The target was a bacterial DUF4437 domain-containing protein: MRIGWKTSIAVAAAFAVGIAGGITYAKTKLEYVLVPAGSAKFAPVDPKNPGGIQMAVLSGDPRTGPVAFLLKLPKGPAPIHWHSSDYYAFTVEGNTKHWLPGKDAEAKSNPPGTFWFQPGGPTGPHGDECLSDSCVIFIQMPGKFDFTAVADKAPAKK

The starting design was a 63-residue minibinder: MTEKTEADNIKFAIYFLALFQEDDEPNRAEGAEILARIDKFVEKYGYTDDAKELIEDAKEYLG

In silico complex, binder last:
């Protein structure tokens, strides 16, 4: 039964209470940046799954783009998803797998140095998987960072 | 799209806003938009377990 109370007021009041921890990143215009190997600052994208996907912003502003960042992925598939931005990607570590709808059986392992470009928007859903114990992917997005799953969590294994 | 997938997508928005939080004003508008999405979710599905988790996550990570 729907409560007659205005729940929006209670949620808005919680809005004023505090600030959770977050990733520190540069807010200025794009300038020269150097991040030494092994020094990127990763944080989980899902704080309730610290063993899941982690992200480290290298340059830019993920709220608006452009942004360059690393993703660290555990072994296994991600949900089929899309981003609002196009993106350019390289496999940095491990063996990744990336496929377009209907092409999962044809997709091959993408070792370090593999490049791909993924068009953004709801017409660009795609699959991803880390085939090794972990993977690191470099991504550059001209636009903002977001993530929209189009189905529930991908199967845990085949 | 299922109820669970819709809830998960709102959770992703909550977690990403919390990750990219600044000490300044810019995040308030996106926070308000997320709260509006939660209100619409509750209107569509009721106070399901998914809805309760969304409200808890918004309080914990945005409030």
């Amino acid at each position: 039964m729907r409560i007659g109370w205005k729940t929006s007021i209670a949620v808005a009041a919680a809005f004023a209470v505090g600030i959770a921890g977050g990733i520190t990143y540069a807010k200025t215009k794009l300038e020269y940046v150097l991040v030494p190997a092994g020094s990127a600052k990763f944080a989980p994208v899902d704080p309730k799954n610290p063993g899941g996907i982690q992200m480290a912003v290298l340059s830019g502003d993920p709220r608006t783009g452009p942004v360059a960042f690393l993703l660290k992925l555990p072994k296994g598939p991600a949900p089929i998803h899309w981003h609002s931005s196009d993106y350019y990607a390289f496999t940095v570590e491990g063996n990744t797998k990336h496929w377009l709808p209907g092409k999962d059986a044809e997709a091959k392992s993408n070792p370090p140095g593999t490049f791909w470009f993924q068009p953004g928007g709801p017409t660009g859903p795609h699959g991803d998987e880390c085939l090794s114990d972990s993977c690191v992917i470099f991504i550059q997005m001209p636009g903002k960072f977001d993530f929209t799953a189009v189905a529930d969590k991908a199967p845990a294994k085949k | 799209m299922t109820e669970k997938t819709e809830a998960d997508n709102i959770k992703f928005a909550i977690y990403f806003l919390a990750l990219f939080q600044e000490d300044d004003e810019p995040n308030r508008a996106e926070g308000a938009e997320i709260l509006a999405r939660i209100d619409k979710f509750v209107e569509k599905y009721g106070y399901t377990d998914d809805a309760k988790e969304l409200i808890e996550d918004a309080k914990e990570y945005l409030g």

The site consisted of target Met55, on a strand, and three loop segments: Pro44 to Lys48, Pro62 to Thr64, and most of Lys144 to Asp152. It offered nonpolar surface mixed with charged side chains. The binder met it mainly through helix 1 and the following loop, with further contacts from helices 2 and 3.

All structures and outcomes here came from computational prediction and assessment of the interface, not from measurement. Each variant carried mutations in the binder and was compared with the parent, the best design up to that point.

## Variant 1: Glu22Gln

Glu22, in the loop after helix 1, only grazed target Arg63. The model suggested that Glu22Gln greatly loosened binding, and the parent stayed. No reliable pose emerged. Losing a negative charge near the arginine may have mattered, although so marginal a contact explained little.

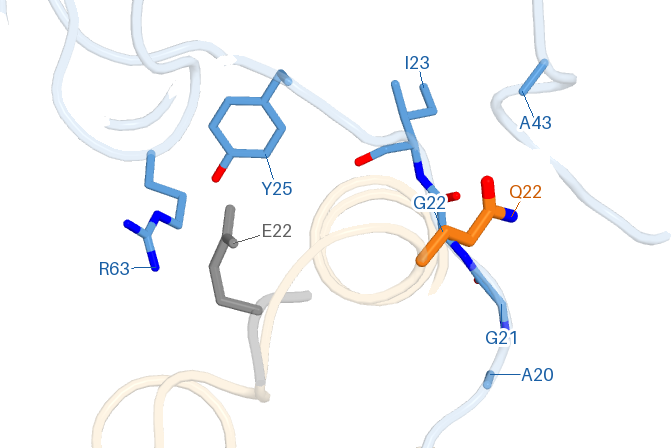
Glu22Gln near target Arg63, with the old side chain gray, the new one orange and target residues blue. Here and below, any dashes link polar atoms that lie close in one sampled model; some don't hold up in repeat predictions, and the text doesn't count them.

## Variant 2: Asp57Tyr/Tyr61Arg

In helix 3, Asp57 formed a salt bridge with target Lys48, and Tyr61 rested on target Pro47. Asp57Tyr/Tyr61Arg was predicted to strongly disfavor complex formation and was dropped. The binder could not be placed confidently. Removing an acid and adding a base near the lysine plausibly spoiled the charge match, but neither mutation was tested alone.

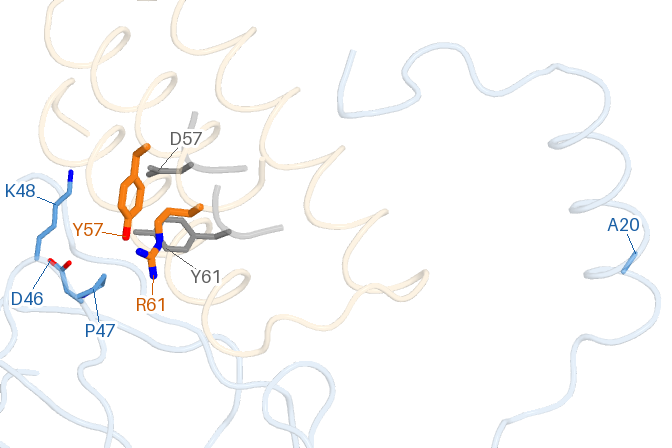
Asp57Tyr/Tyr61Arg beside target Asp46, Pro47 and Lys48.

## Variant 3: Phe20Ile

Phe20, in the loop after helix 1, packed against target Met55, Pro62, Arg63 and Phe145. In the prediction, Phe20Ile seemed to hurt binding badly, so the parent was retained. The pose became uncertain. A shorter, branched side chain probably could not cover the surface that the flat ring had spanned.

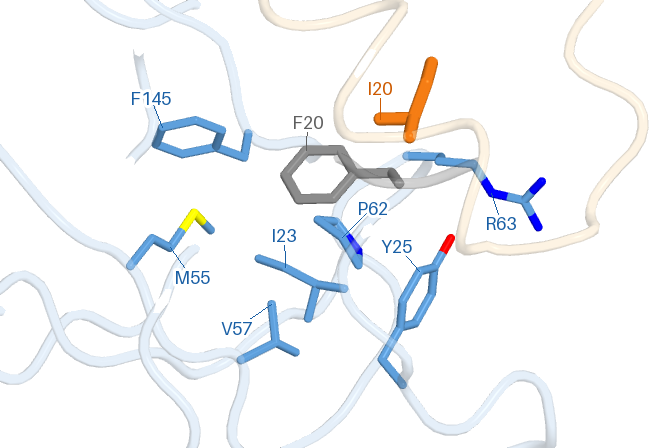
Phe20Ile with target Met55, Pro62, Arg63 and Phe145.

## Variant 4: Tyr47Leu

The binder's loop residue Tyr47 had no persistent contact with the target. Tyr47Leu was likely a major setback for predicted binding and was discarded. No dependable pose was found. Interface contacts did not explain this; the tyrosine may have supported the binder's own fold.

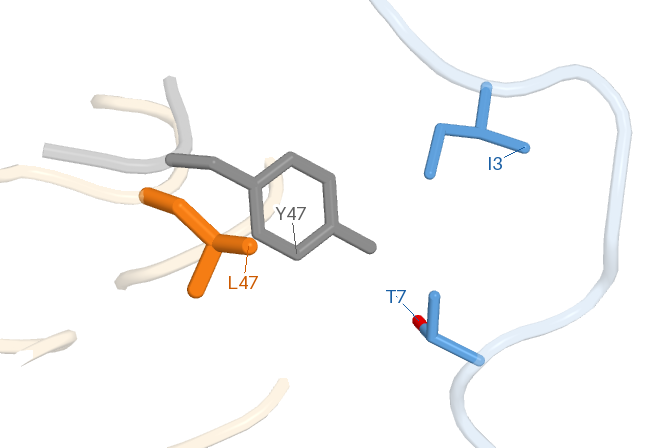
Tyr47Leu with target Ile3 and Thr7.

## Variant 5: Gln21Lys/Asn27Thr

Loop residue Gln21 made no lasting target contact, while Asn27 in helix 2 hydrogen-bonded to target Arg63. Under Gln21Lys/Asn27Thr, interaction with the target was predicted to be favored, and this variant became the parent. Thr27 kept the hydrogen bond, and Lys21 likewise found no steady partner. The pose shifted, and binder Phe20 left target Phe145. These contacts gave no clear reason for the gain, which could not be assigned to either mutation.

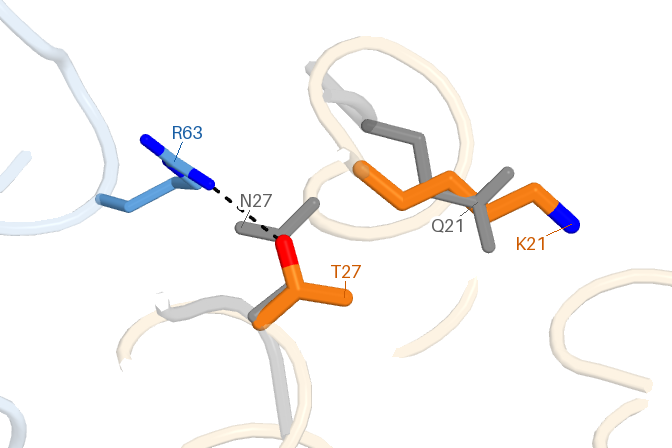
Gln21Lys/Asn27Thr with target Arg63.

## Variant 6: Thr5Ile/Asp50Tyr

Thr5 in helix 1 lay against target Ala149, Val150 and Ala151 and hydrogen-bonded to target Asp152. Asp50 in helix 3 had no steady partner on the target. The modeled complex suggested that Thr5Ile/Asp50Tyr tightened binding, and both mutations were carried forward.

Ile5 gave up the hydrogen bonds but packed on both alanines, while Tyr50 made no stable target contact. As the pose shifted, binder Phe12 gained target Val45 and Phe145, and binder Tyr15 gained target Lys48. Binder Phe16 lost target Asp146 and Phe147, and binder Phe20 lost target Met55. Isoleucine may have suited the nonpolar alanines, though its contribution was not isolated.

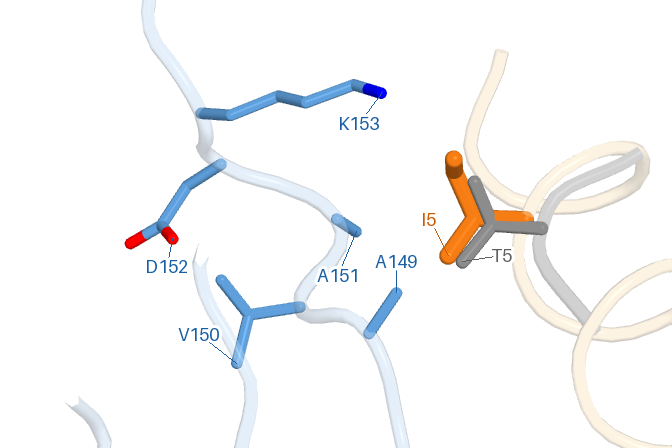
Thr5Ile against target Ala149, Val150, Ala151 and Asp152.

## Variant 7: Tyr15Glu

Tyr15 in helix 1 packed on target Pro47 and Lys48. Tyr15Glu was predicted to weigh heavily against complex formation, so the tyrosine stayed. Glu15 lost that packing and sat close to target Asp46. Repulsion between the acids probably compounded the loss.

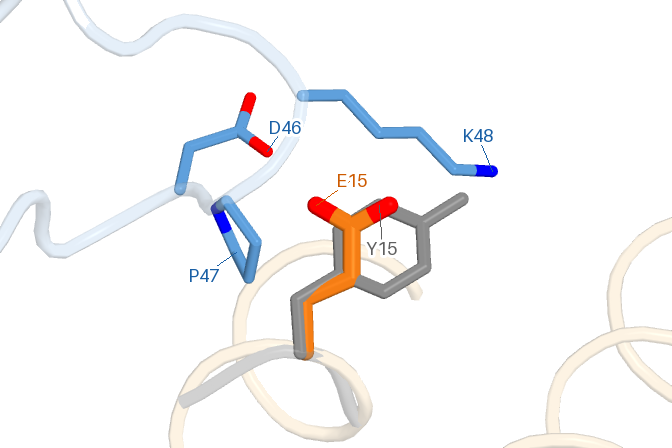
Tyr15Glu beside target Asp46, Pro47 and Lys48.

## Variant 8: Tyr15Asp

Tyr15Asp replaced the same ring, which lay on target Pro47 and Lys48. In the model it seemed very harmful to binding and was set aside. No convincing pose remained. Aspartate presumably brought the same charge conflict as glutamate, with even less surface for packing.

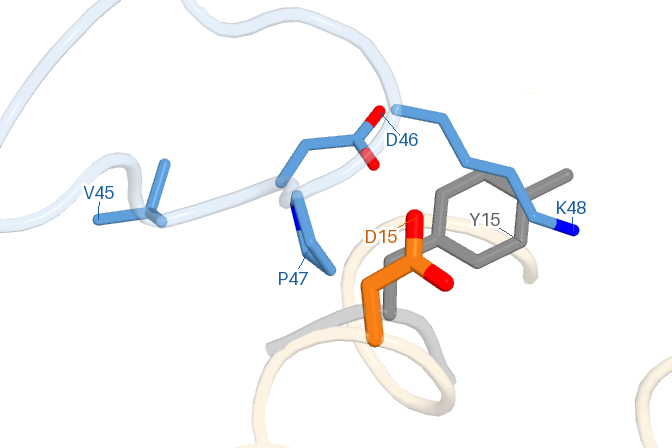
Tyr15Asp with target Val45, Asp46, Pro47 and Lys48.

## Variant 9: Phe16Leu/Leu19Ile

In helix 1, Phe16 touched target Val45, Met55, Pro62 and Phe145, and Leu19 touched target Val45 and Pro47. Phe16Leu/Leu19Ile was a likely setback for computed binding and was not kept. Leu16 retained only target Phe145, and Ile19 only target Val45. Contacts elsewhere were both gained and lost. The new side chains were still hydrophobic, but together they apparently fitted this patch less fully.

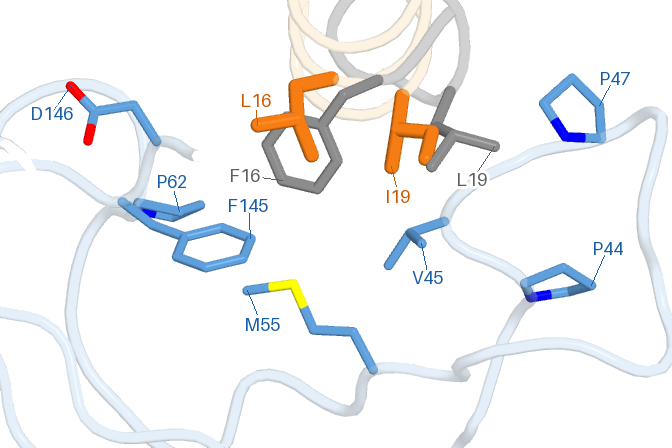
Phe16Leu/Leu19Ile with target Val45, Pro47, Met55, Pro62 and Phe145.

## Variant 10: Tyr15Arg

The parent still had Tyr15 against target Pro47 and Lys48. Under Tyr15Arg, the predicted interaction was essentially unaffected, and the parent stood. Arg15 kept both packing contacts and added a salt bridge to target Asp46, while binder Tyr61 lost its hydrogen bond to target Lys48. The gain and loss may have canceled. Taken with the acidic variants, this suggested that the position needed a long or broad side chain without negative charge.

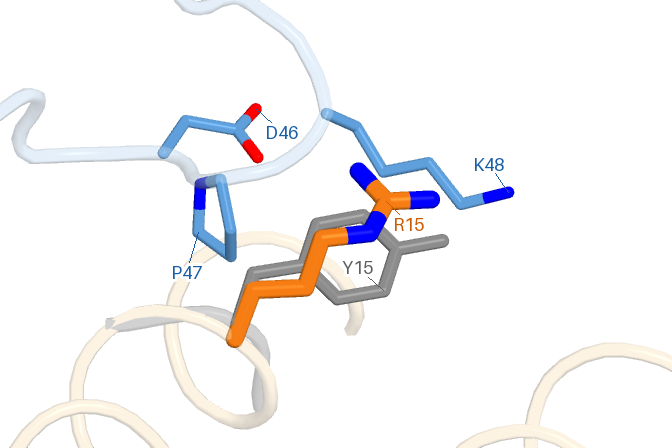
Tyr15Arg beside target Asp46, Pro47 and Lys48.

## Variant 11: Met1Glu/Asn9Trp

Met1, at the binder's N-terminus, had no regular target contact. Asn9 in helix 1 packed on target Thr148 and Ala149 and hydrogen-bonded to the Ala149 backbone. Modeling suggested that Met1Glu/Asn9Trp loosened binding severely, and the pair was dropped. The pose was unresolved. Tryptophan may have been too bulky so near the target backbone, though an effect of Glu1 could not be excluded.

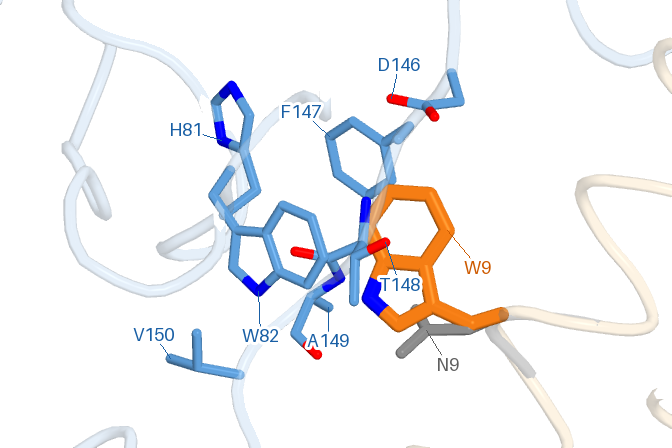
Asn9Trp with target Phe147, Thr148, Ala149 and Val150.

## Variant 12: Thr27Tyr

Thr27 in helix 2 hydrogen-bonded to target Arg63. Thr27Tyr was expected to disfavor complex formation, so threonine was retained. Tyr27 only brushed the arginine, and the pose moved, with binder Phe16 trading target Met55 and Pro62 for Asp146 and Phe147. Asparagine and threonine had both made the hydrogen bond, whereas tyrosine probably held its hydroxyl too far out.

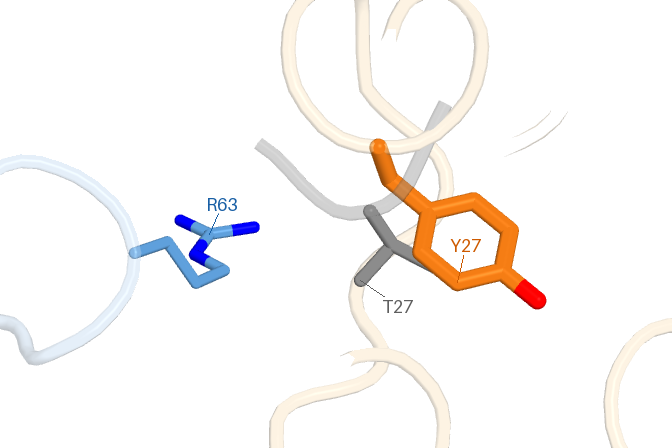
Thr27Tyr beside target Arg63.

## Variant 13: Leu17Gln/Asp24Tyr

Leu17 in helix 1 packed on target Arg63, and loop residue Asp24 formed a salt bridge with it. Leu17Gln/Asp24Tyr seemed to damage predicted binding greatly and went no further. Gln17 lost contact, and Tyr24 offered packing in place of the salt bridge. In the shifted pose, binder Phe12 also left target Val45 and Phe145. Losing the arginine's charge partner was a plausible cause, but the mutations were not separated.

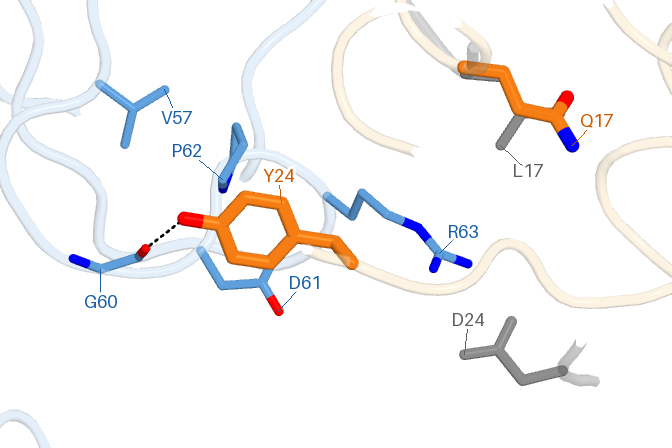
Leu17Gln/Asp24Tyr with target Asp61, Pro62 and Arg63.

## Variant 14: Asn9Arg/Pro26Leu

Asn9 lay on target Thr148 and Ala149, bonding to the latter's backbone, and Pro26 in helix 2 packed on target Arg63 and Thr64. Asn9Arg/Pro26Leu was likely a step back in modeled binding, and the parent remained. Arg9 preserved the asparagine's contacts, but Leu26 lost target Thr64. The pose shifted, taking binder Phe12 off target Val45 and Phe145. Either mutation could have caused this rearrangement, which may explain the decline.

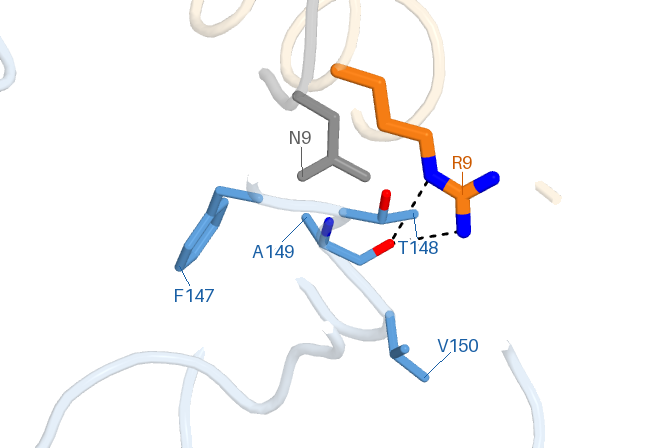
Asn9Arg with target Phe147, Thr148, Ala149 and Val150.

## Variant 15: Glu30Leu

Glu30 in helix 2 formed a salt bridge with target Lys144. With Glu30Leu, the computed interaction was favored, and this variant became the parent. Leu30 packed on target Arg63, while binder Leu17 lost its contact there. Arginine has a nonpolar stem beneath its charged tip, and packing against it may have been worth more than the salt bridge, since such bridges often add little when exposed to water.

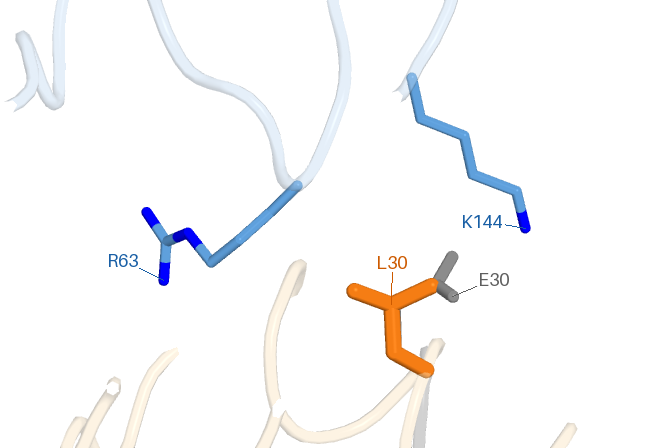
Glu30Leu with target Arg63 and Lys144.

## Variant 16: Asn9His/Phe20Leu

Asn9 still engaged target Thr148 and Ala149, and Phe20 now rested on target Pro62 and Arg63. The model suggested that Asn9His/Phe20Leu sharply loosened binding, so neither mutation was kept. No trustworthy pose resulted. This echoed Phe20Ile and was consistent with a need for the aromatic ring, although His9 may also have contributed.

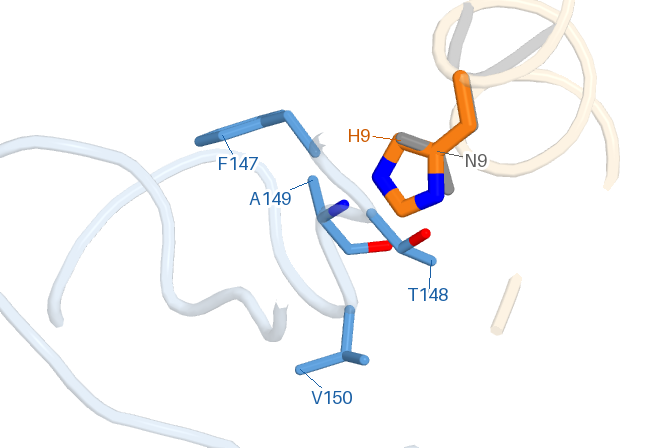
Asn9His with target Phe147, Thr148, Ala149 and Val150.

## Variant 17: Ile5Val/Asn9Asp

Ile5 in this parent packed along target Ala149 to Asp152, next to the hydrogen bond from Asn9 to the target Ala149 backbone. Ile5Val/Asn9Asp was predicted to strongly disfavor complex formation and was discarded. The pose shifted, and Val5 merely grazed target Ala149, while Asp9 kept the asparagine's contacts. Lost packing at position 5 was a plausible cause, though the added negative charge could also have been costly.

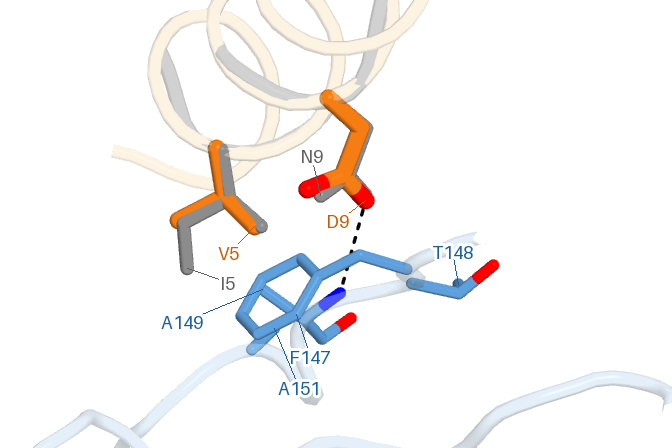
Ile5Val/Asn9Asp with target Phe147, Thr148, Ala149 and Ala151.

## The final design and what the target wanted

The best design was variant 15, which carried Thr5Ile/Gln21Lys/Asn27Thr/Glu30Leu/Asp50Tyr. It had a confidently modeled interface and was predicted to bind far better than the starting design.

Its sequence was: MTEKIEADNIKFAIYFLALFKEDDEPTRALGAEILARIDKFVEKYGYTDYAKELIEDAKEYLG

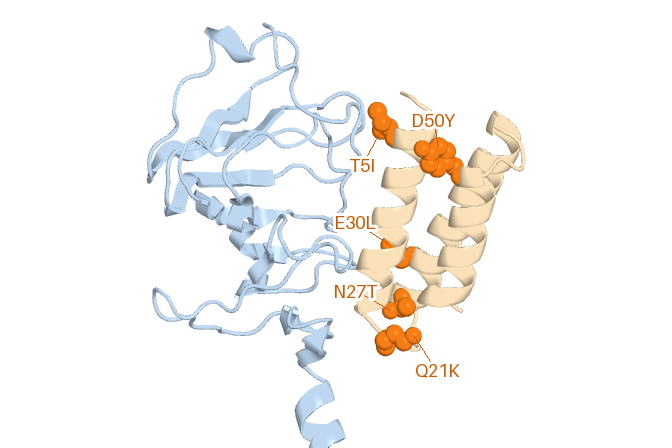
The final complex, with the target pale blue, the binder pale orange and side chains that differ from the start as orange spheres.

The predictions favored a largely hydrophobic face on and just beyond helix 1. Binder Ile5 covered target Ala149 to Asp152, and binder Phe12, Phe16, Leu19 and Phe20 spread over the patch that included target Val45, Pro47, Met55, Pro62, Phe145 and Phe147. Binder position 15 accepted tyrosine or arginine against target Pro47 and Lys48. Asparagine remained the choice at binder position 9, bonded to the target backbone, although its replacements were only tried in pairs.

Around target Arg63, the models favored mixed chemistry from the binder: an acid at 24, a small hydrogen-bonding side chain at 27, and nonpolar packing from Pro26 and Leu30. At the edges, binder Glu33 paired with target Lys144, and binder Tyr61 hydrogen-bonded to target Lys48.

The predictions argued against an acid at binder position 15, a bulky ring at 27 and, less conclusively, smaller side chains at 5 and 16. They also favored keeping the binder's Phe20 ring, along with Glu22 and Tyr47, whose replacement was costly even though they made little or no contact with the target.